The starting design is a 68-residue minibinder that lays two helices across the strands and neighboring loops of a bacterial phosphoribosyl-AMP cyclohydrolase. Every structure here is a prediction, and every outcome is computed from those structures rather than measured.

Target sequence: MAEIILKFDEKGLIPAVVQDDASGRVLMVAWMNAEALERTRSTGQAHFWSRSRQELWRKGATSGNTLQVNEIWVDCDGDTLLLRVRAAGPVCHTGEVSCFYRKLDLWG

Starting binder: GSDLANFSSDPLDFIRDMARAVRKYIRMQGGASPQTREDFRAIVISQAADDPDLAREALRAVEAAFDQ

Computed backbone of the complex, before any changes:
């Protein structure tokens, strides 16, 4: 049983790559502190730390386009996360960035 | 509804961290596809939309990370 040790940077942050589980598309890159990670693990909804606003934020809290986290992966160095997600995209009828990635599939 | 924002970060941190994210992602996946490159380009453009100089420098760094 291997213990996973996360290496946060000097500001207490770790980068997270967000990938749509169904399509494999990379949707965004964001940063998480320990609190954002804990809330993500406990709620299943992606939470990040805004470096510019110095505050926690939940993706889609205002727009409703939340990211349900299916899996969290850590790179072998312990300093980068991969979040495999499902967007709440069935009601995404506008041009949000993650919805744009999904709309390409509609033409394929 | 509005998603509240292009969150922004310190410009030097954004450029470095984006390039690092590309390298780490490629290693975790065992490679990259042309779609992956386009995805990261779109992310930079979107996340740095308010700062064209930042977007340009971050795109340069992302492309360099893919070319390694």
């Amino acid at each position: 049983m291997a213990e996973i040790i996360l290496k946060f940077d000097e500001k207490g942050l770790i980068p997270a790559v967000v990938q749509d589980d169904a399509s494999g598309r990379v949707l965004m890159v964001a940063w998480m502190n320990a609190e954002a990670l804990e809330r993500t693990r406990s709620t299943g909804q992606a939470h990040f730390w805004s470096r510019s606003r110095q505050e926690l934020w939940r993706k889609g809290a205002t727009s409703g386009n939340t990211l349900q986290v299916n899996e969290i992966w850590v790179d072998c160095d312990g300093d980068t996360l991969l979040l495999r997600v499902r967007a709440a995209g069935p009601v995404c009828h506008t041009g949000e960035v993650s919805c744009f990635y999904r709309k390409l599939d509609l033409w394929g | 509804g509005s998603d509240l924002a292009n969150f922004s970060s310190d410009p030097l941190d954004f450029i470095r961290d984006m390039a690092r994210a590309v390298r780490k992602y490629i290693r975790m996946q065992g490679g990259a596809s042309p779609q992956t490159r386009e995805d990261f380009r779109a992310i930079v453009i979107s996340q740095a939309a308010d700062d064209p100089d930042l977007a340009r420098e971050a795109l340069r760094a992302v492309e360099a990370a893919f070319d390694q």

On the binder's first helix, M18, A21 and Y25 cover a hydrophobic patch that includes target V17, V29 and L82, while R20, K24 and R27 face an acidic target loop carrying D75, D77 and D79. The second helix runs along the target from R25 to V29. This binder is the first working design, and each candidate is compared with the working design of the moment.

## Y25M

What happens when Y25M puts methionine in place of a tyrosine on the first helix? The candidate ranks better and becomes the working design. Methionine keeps the contacts with target V17 and L82, while giving up the tyrosine's contact with V26 and its hydrogen bond to Q19. A slimmer, flexible side chain may settle more easily on this patch.

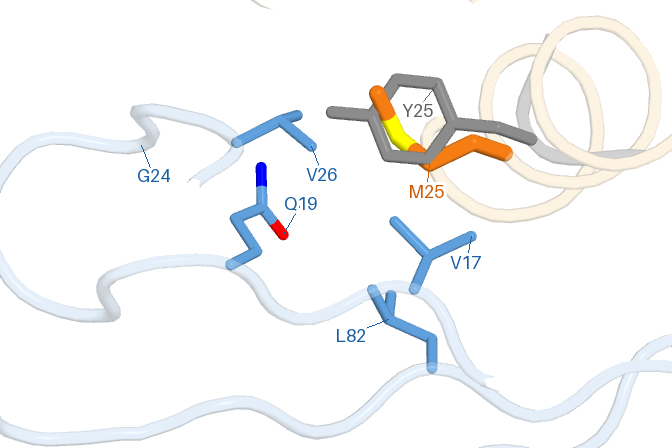
Y25M near target V17, Q19, V26 and L82, with the old side chain gray, the new one orange and the target's residues blue. In every panel, a dashed line is a polar contact in that particular model; only those that persist from model to model count as bonds in the text.

## F14V

How does F14V, which shrinks a first-helix side chain, fare? It ranks worse. Valine rests against target W31, which the phenylalanine only grazes, but the binder shifts and its D17 loses the hydrogen bond to W31. That rearrangement may cost more than the closer contact returns.

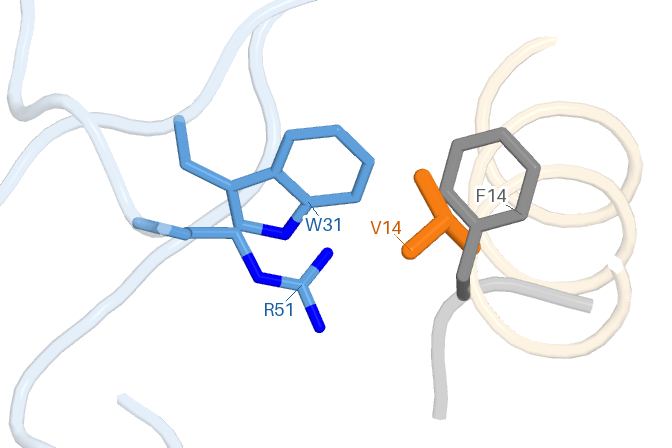
F14V beside target W31 and R51.

## M18Q/K24Y

What does the calculation make of M18Q/K24Y, both on the first helix? It strongly disfavors the pair. Glutamine loosens position 18's contact with target V29. Tyrosine lies against target T80, L81 and L82 and hydrogen-bonds to the backbone of D75, but lysine's salt bridges to D75, D77 and D79 disappear. Losing that charge is a plausible cause, though either edit could contribute.

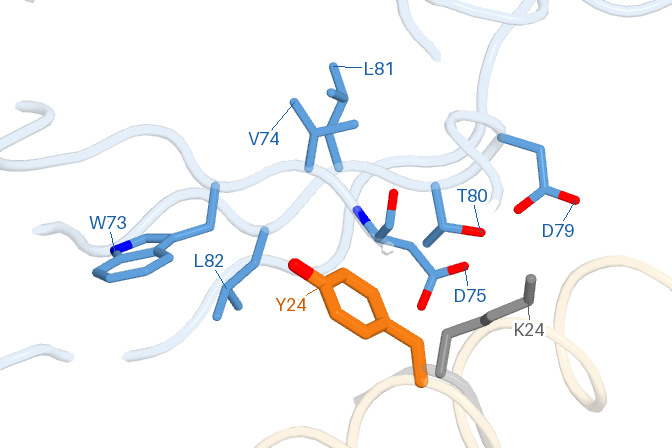
K24Y among target D75, D79, T80, L81 and L82.

## A42V

Does A42V on the second helix change anything? The ranking stays about the same, and the edit is not kept. Alanine only skims target F100 and Y101, and valine finds no lasting partner, suggesting a peripheral position.

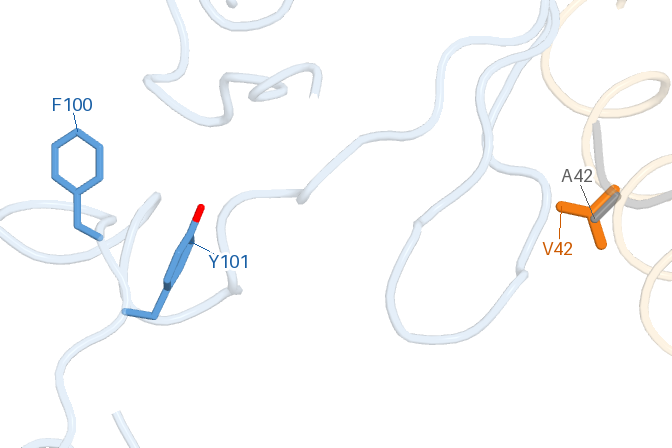
A42V with target F100 and Y101.

## Q35I

What if Q35I makes a polar second-helix residue hydrophobic? The candidate ranks far worse. Glutamine lies against target R25, whereas with isoleucine the binder cannot be placed reliably at all. A branched, oily group may be a poor neighbor for that arginine, but there are no dependable new contacts to check.

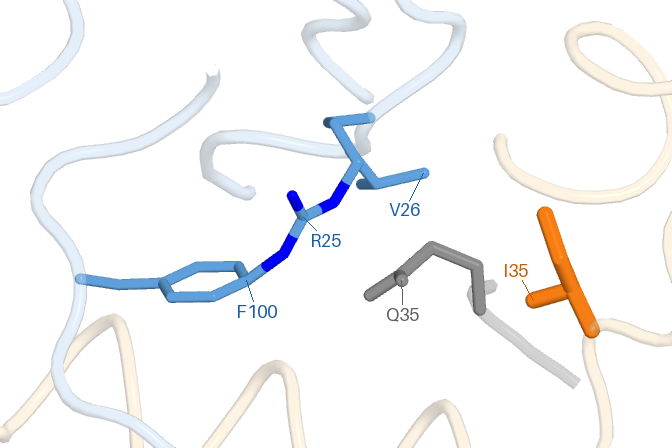
Q35I overlaid on the working design's pose, near target R25, V26 and F100.

## F7Y/M18Q

Where does F7Y/M18Q, pairing a loop edit with a first-helix edit, land? It is disfavored by the calculation. Either ring at position 7 only brushes target R51, and Q18 touches target W31 as well as V29. The binder shifts, however, losing the hydrogen bonds from its D17 to target W31 and from its Q47 to the backbone of target V29. Neither edit can be singled out.

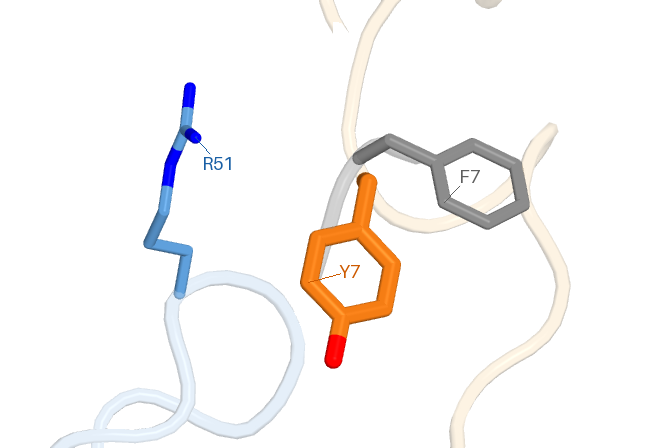
F7Y near target R51.

## Q35L

Is leucine received differently, in Q35L? No, it too ranks far worse. Glutamine's contact with target R25 again gives way to an uncertain placement of the whole binder. Since differently shaped hydrophobic residues fare alike, glutamine's polarity or unbranched reach probably matters.

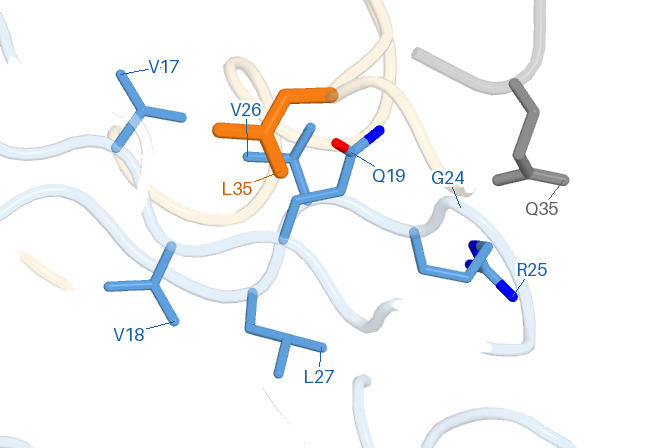
Q35L superimposed on the working design's pose, near target Q19, R25 and V26.

## M25I

How does M25I, a swap between hydrophobic residues, compare? It ranks about level, so methionine stays. Isoleucine touches the same target V17 and L82, which suggests that either medium-sized nonpolar side chain will serve.

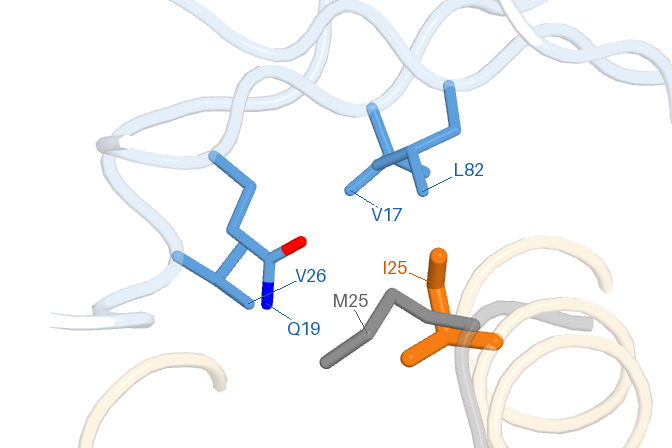
M25I with target V17, Q19, V26 and L82.

## N6R/F14I

What comes of N6R/F14I, in the opening loop and first helix? The pair ranks worse. Arginine gives up asparagine's contact with target W31, while I14 settles against that ring. The binder shifts, and its D17 and Q47 lose their hydrogen bonds to the target. The resemblance to F14V hints that phenylalanine helps hold the pose, although N6R may contribute.

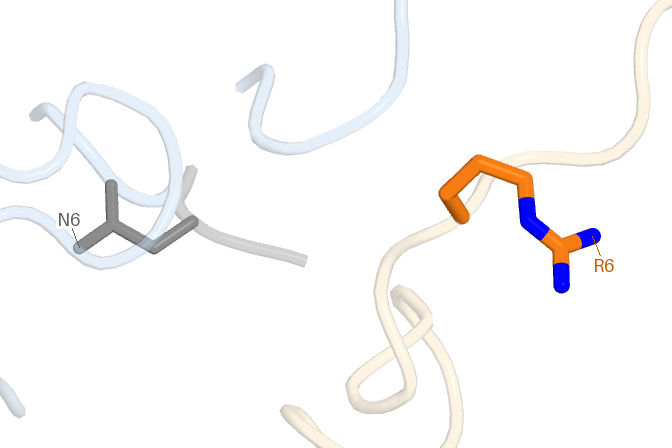
N6R, with the old binder overlaid on the new pose and no target residue near enough to draw.

## D17E/K24Y

How does the first helix take D17E/K24Y? This candidate ranks far worse. The longer glutamate touches target P15 and W31 but lacks aspartate's hydrogen bond to W31. Tyrosine again trades salt bridges with the acidic loop for packing around target T80 and L82. Both candidates containing K24Y fall sharply, which casts suspicion on it without isolating it.

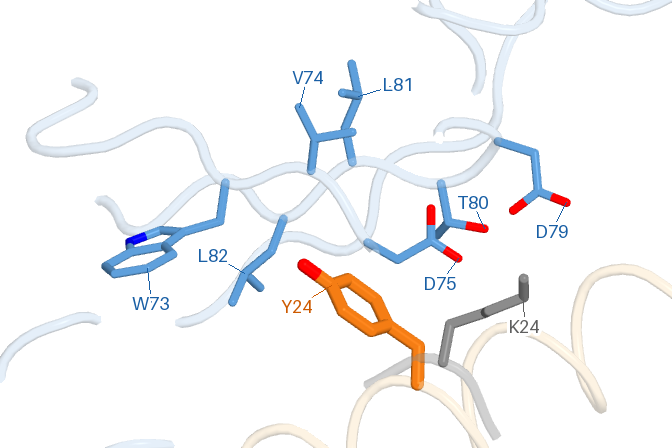
K24Y beside target D75, D79, T80 and L82.

## A21H/I45K

What about A21H/I45K, with an edit on each helix? The calculation heavily disfavors it. In the working design, A21 lightly touches target V17 and V29, and I45 has no consistent target partner. The candidate has no trustworthy pose, so its contacts cannot explain the drop. Histidine might crowd the hydrophobic patch, or lysine might disturb the binder's own fold.

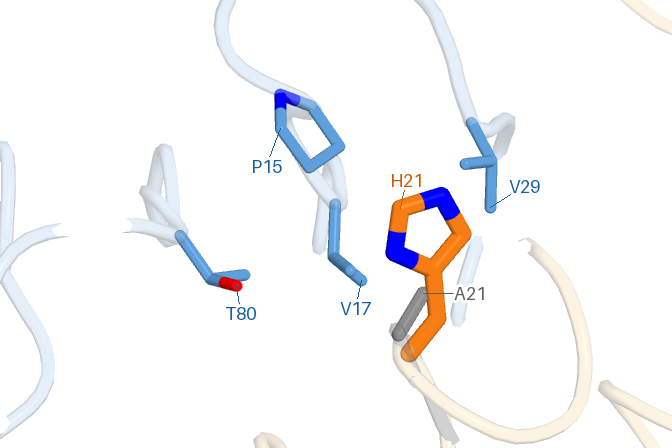
A21H among target P15, V17, V29 and T80.

## L4R/M28R

What follows when L4R/M28R adds arginines to the binder's opening loop and first helix? The calculation favors the pair, and both edits join the working design. Position 4 loses its contact with the target's own M28. At binder position 28, methionine touches target D75 and L82, while arginine lies against W73 and L82.

Arginine's long stem and flat, charged tip can suit a tryptophan, and positive charge may be welcome near the acidic loop. Yet it also comes close to target R84, a like charge, so the contacts give only a partial explanation and neither edit earns sole credit.

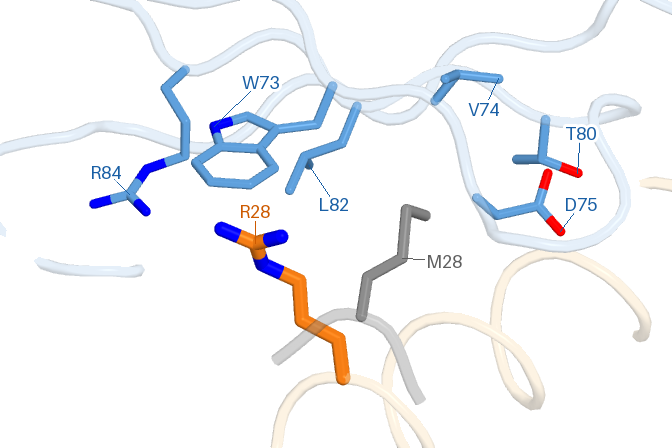
M28R near target W73, D75, L82 and R84.

## R20M/A21V

Does R20M/A21V, making the first helix more hydrophobic, move the ranking? It stays roughly unchanged, and neither edit is kept. Methionine exchanges the salt bridge to target D79 for contact with P15. Valine sits against target P15, V17 and V29, where alanine makes only light contact. Added packing may offset the lost charge pair.

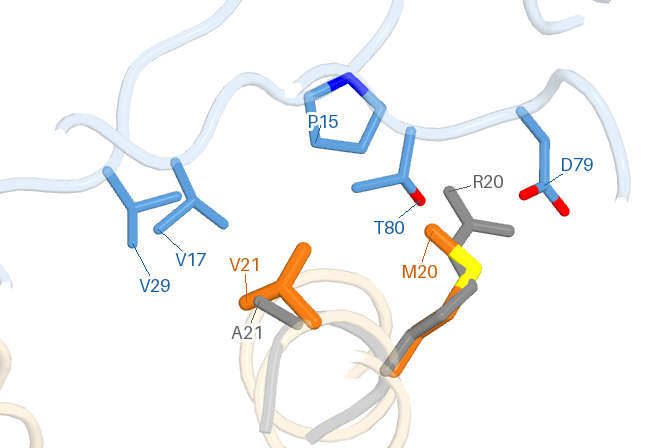
R20M and A21V with target P15, V17, V29 and D79.

## F7D/I43W

How does F7D/I43W, in the opening loop and second helix, turn out? It ranks far worse, with no reliable placement on the target. In the working design, F7 only grazes target R51, while I43 nestles against target V26, L27 and M28. Tryptophan may be too bulky there, though the new charge at position 7 could also be responsible.

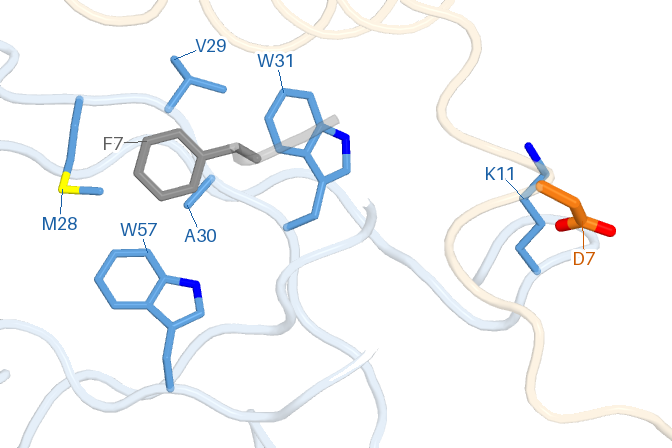
F7D overlaid on the working design's pose, near target K11, M28, W31 and W57.

## D3N

Does it matter when D3N removes a charge from the opening loop? The candidate ranks about the same and is set aside. Aspartate only skirts target K59, G60 and S63, and asparagine makes no persistent contact, so little seems to be at stake.

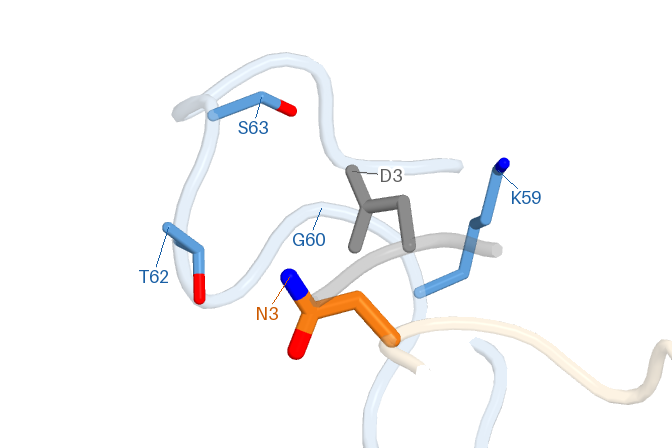
D3N with target K59, G60, T62 and S63.

## A21L/R28M

What happens when A21L/R28M enlarges one first-helix residue and restores methionine at another? The result ranks worse. Leucine reaches target P15, V29 and W31, while position 28 leaves target W73 for D75. The pose shifts, separating binder D13 from target K11 and binder F14 from target W31. Leucine may be too large for alanine's spot, but losing R28 may matter too.

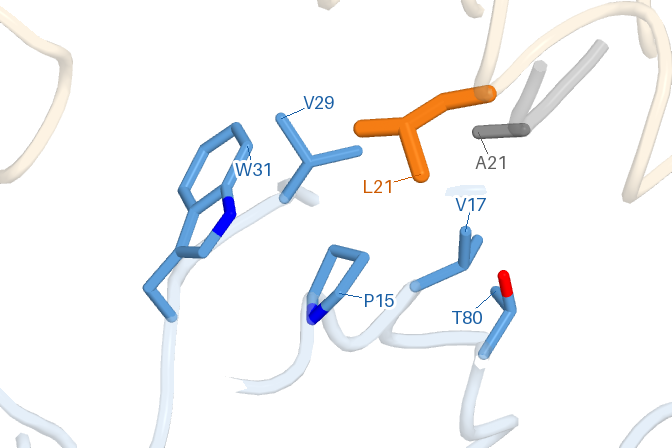
A21L among target P15, V17, V29 and W31.

## T36L

Does T36L on the second helix make a difference? The calculation has no real preference, so threonine remains. Both side chains merely brush target V26, and the extra hydrophobic surface apparently goes unused.

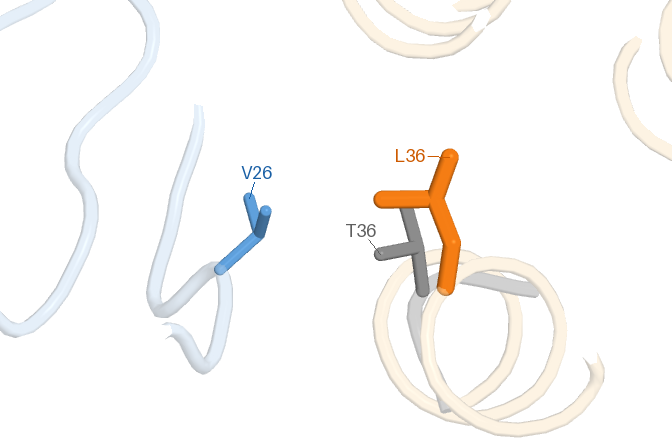
T36L beside target V26.

## Q29E

What does Q29E do by adding a negative charge to the first helix? It leaves the ranking essentially where it is and is not adopted. Glutamate, like glutamine, makes only glancing contact with target Q19.

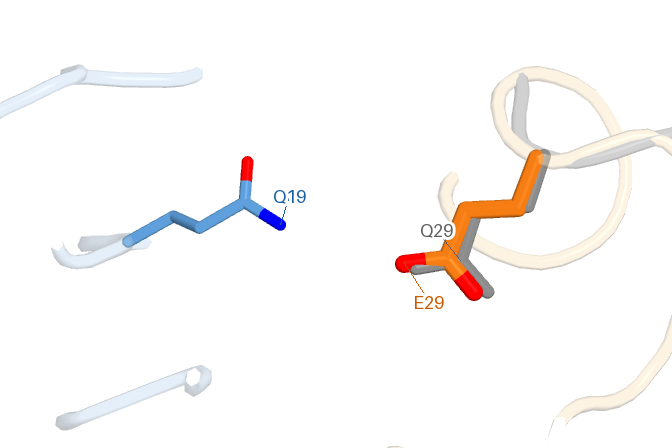
Q29E beside target Q19.

## R20M/R28M

How does R20M/R28M, turning two first-helix arginines into methionines, compare? It is strongly disfavored. Position 20 loses its salt bridge to target D79 and only skims P15 and T80, while position 28 again loses target W73. Since R20M is tolerated alongside V21 and R28, the drop may reflect removing too much positive charge with no packing to compensate.

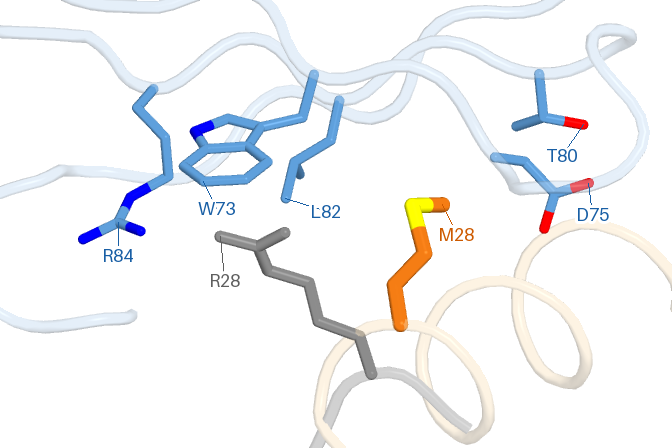
R28M near target W73, D75, L82 and R84.

## What this target wants

The best design overall carries L4R/Y25M/M28R. It ranks better than the start, and its interface is predicted with confidence.

Final binder: GSDRANFSSDPLDFIRDMARAVRKMIRRQGGASPQTREDFRAIVISQAADDPDLAREALRAVEAAFDQ

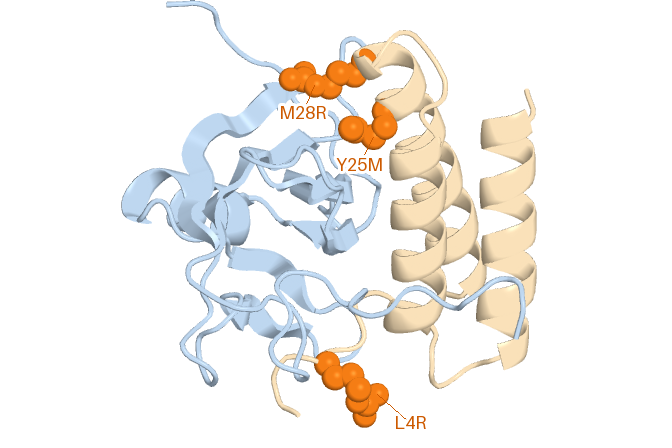
The whole final complex, with the target pale blue, the binder pale orange and side chains that differ from the start as orange spheres.

The predictions favor a first helix with a compact hydrophobic center. Binder M18 covers target V29, and methionine or isoleucine at position 25 covers target V17. Position 21 appears to suit alanine or valine, since candidates with leucine or histidine rank lower, though each carries a second edit.

Beside that center, the predictions favor positive charge, with binder K24 and R20 pairing with the target's acidic loop and R28 lying on target W73 and L82. This evidence also comes from paired edits. Toward the helix's other end, binder D10 and D13 pair with target K11, and F14 and D17 meet target W31. Every candidate seen to lose the D17 hydrogen bond ranks worse.

On the second helix, the favored arrangement keeps polar Q35 and D39 against target R25, I43 against target V26 to M28, and Q47 bonded to the backbone of target V29. The edits at binder positions 3, 29, 36 and 42 change little. The clearest things to avoid are branched hydrophobic residues at position 35 and a smaller side chain in place of F14, followed, less certainly, by a bulky ring at position 43 and the loss of positive charge facing the acidic loop.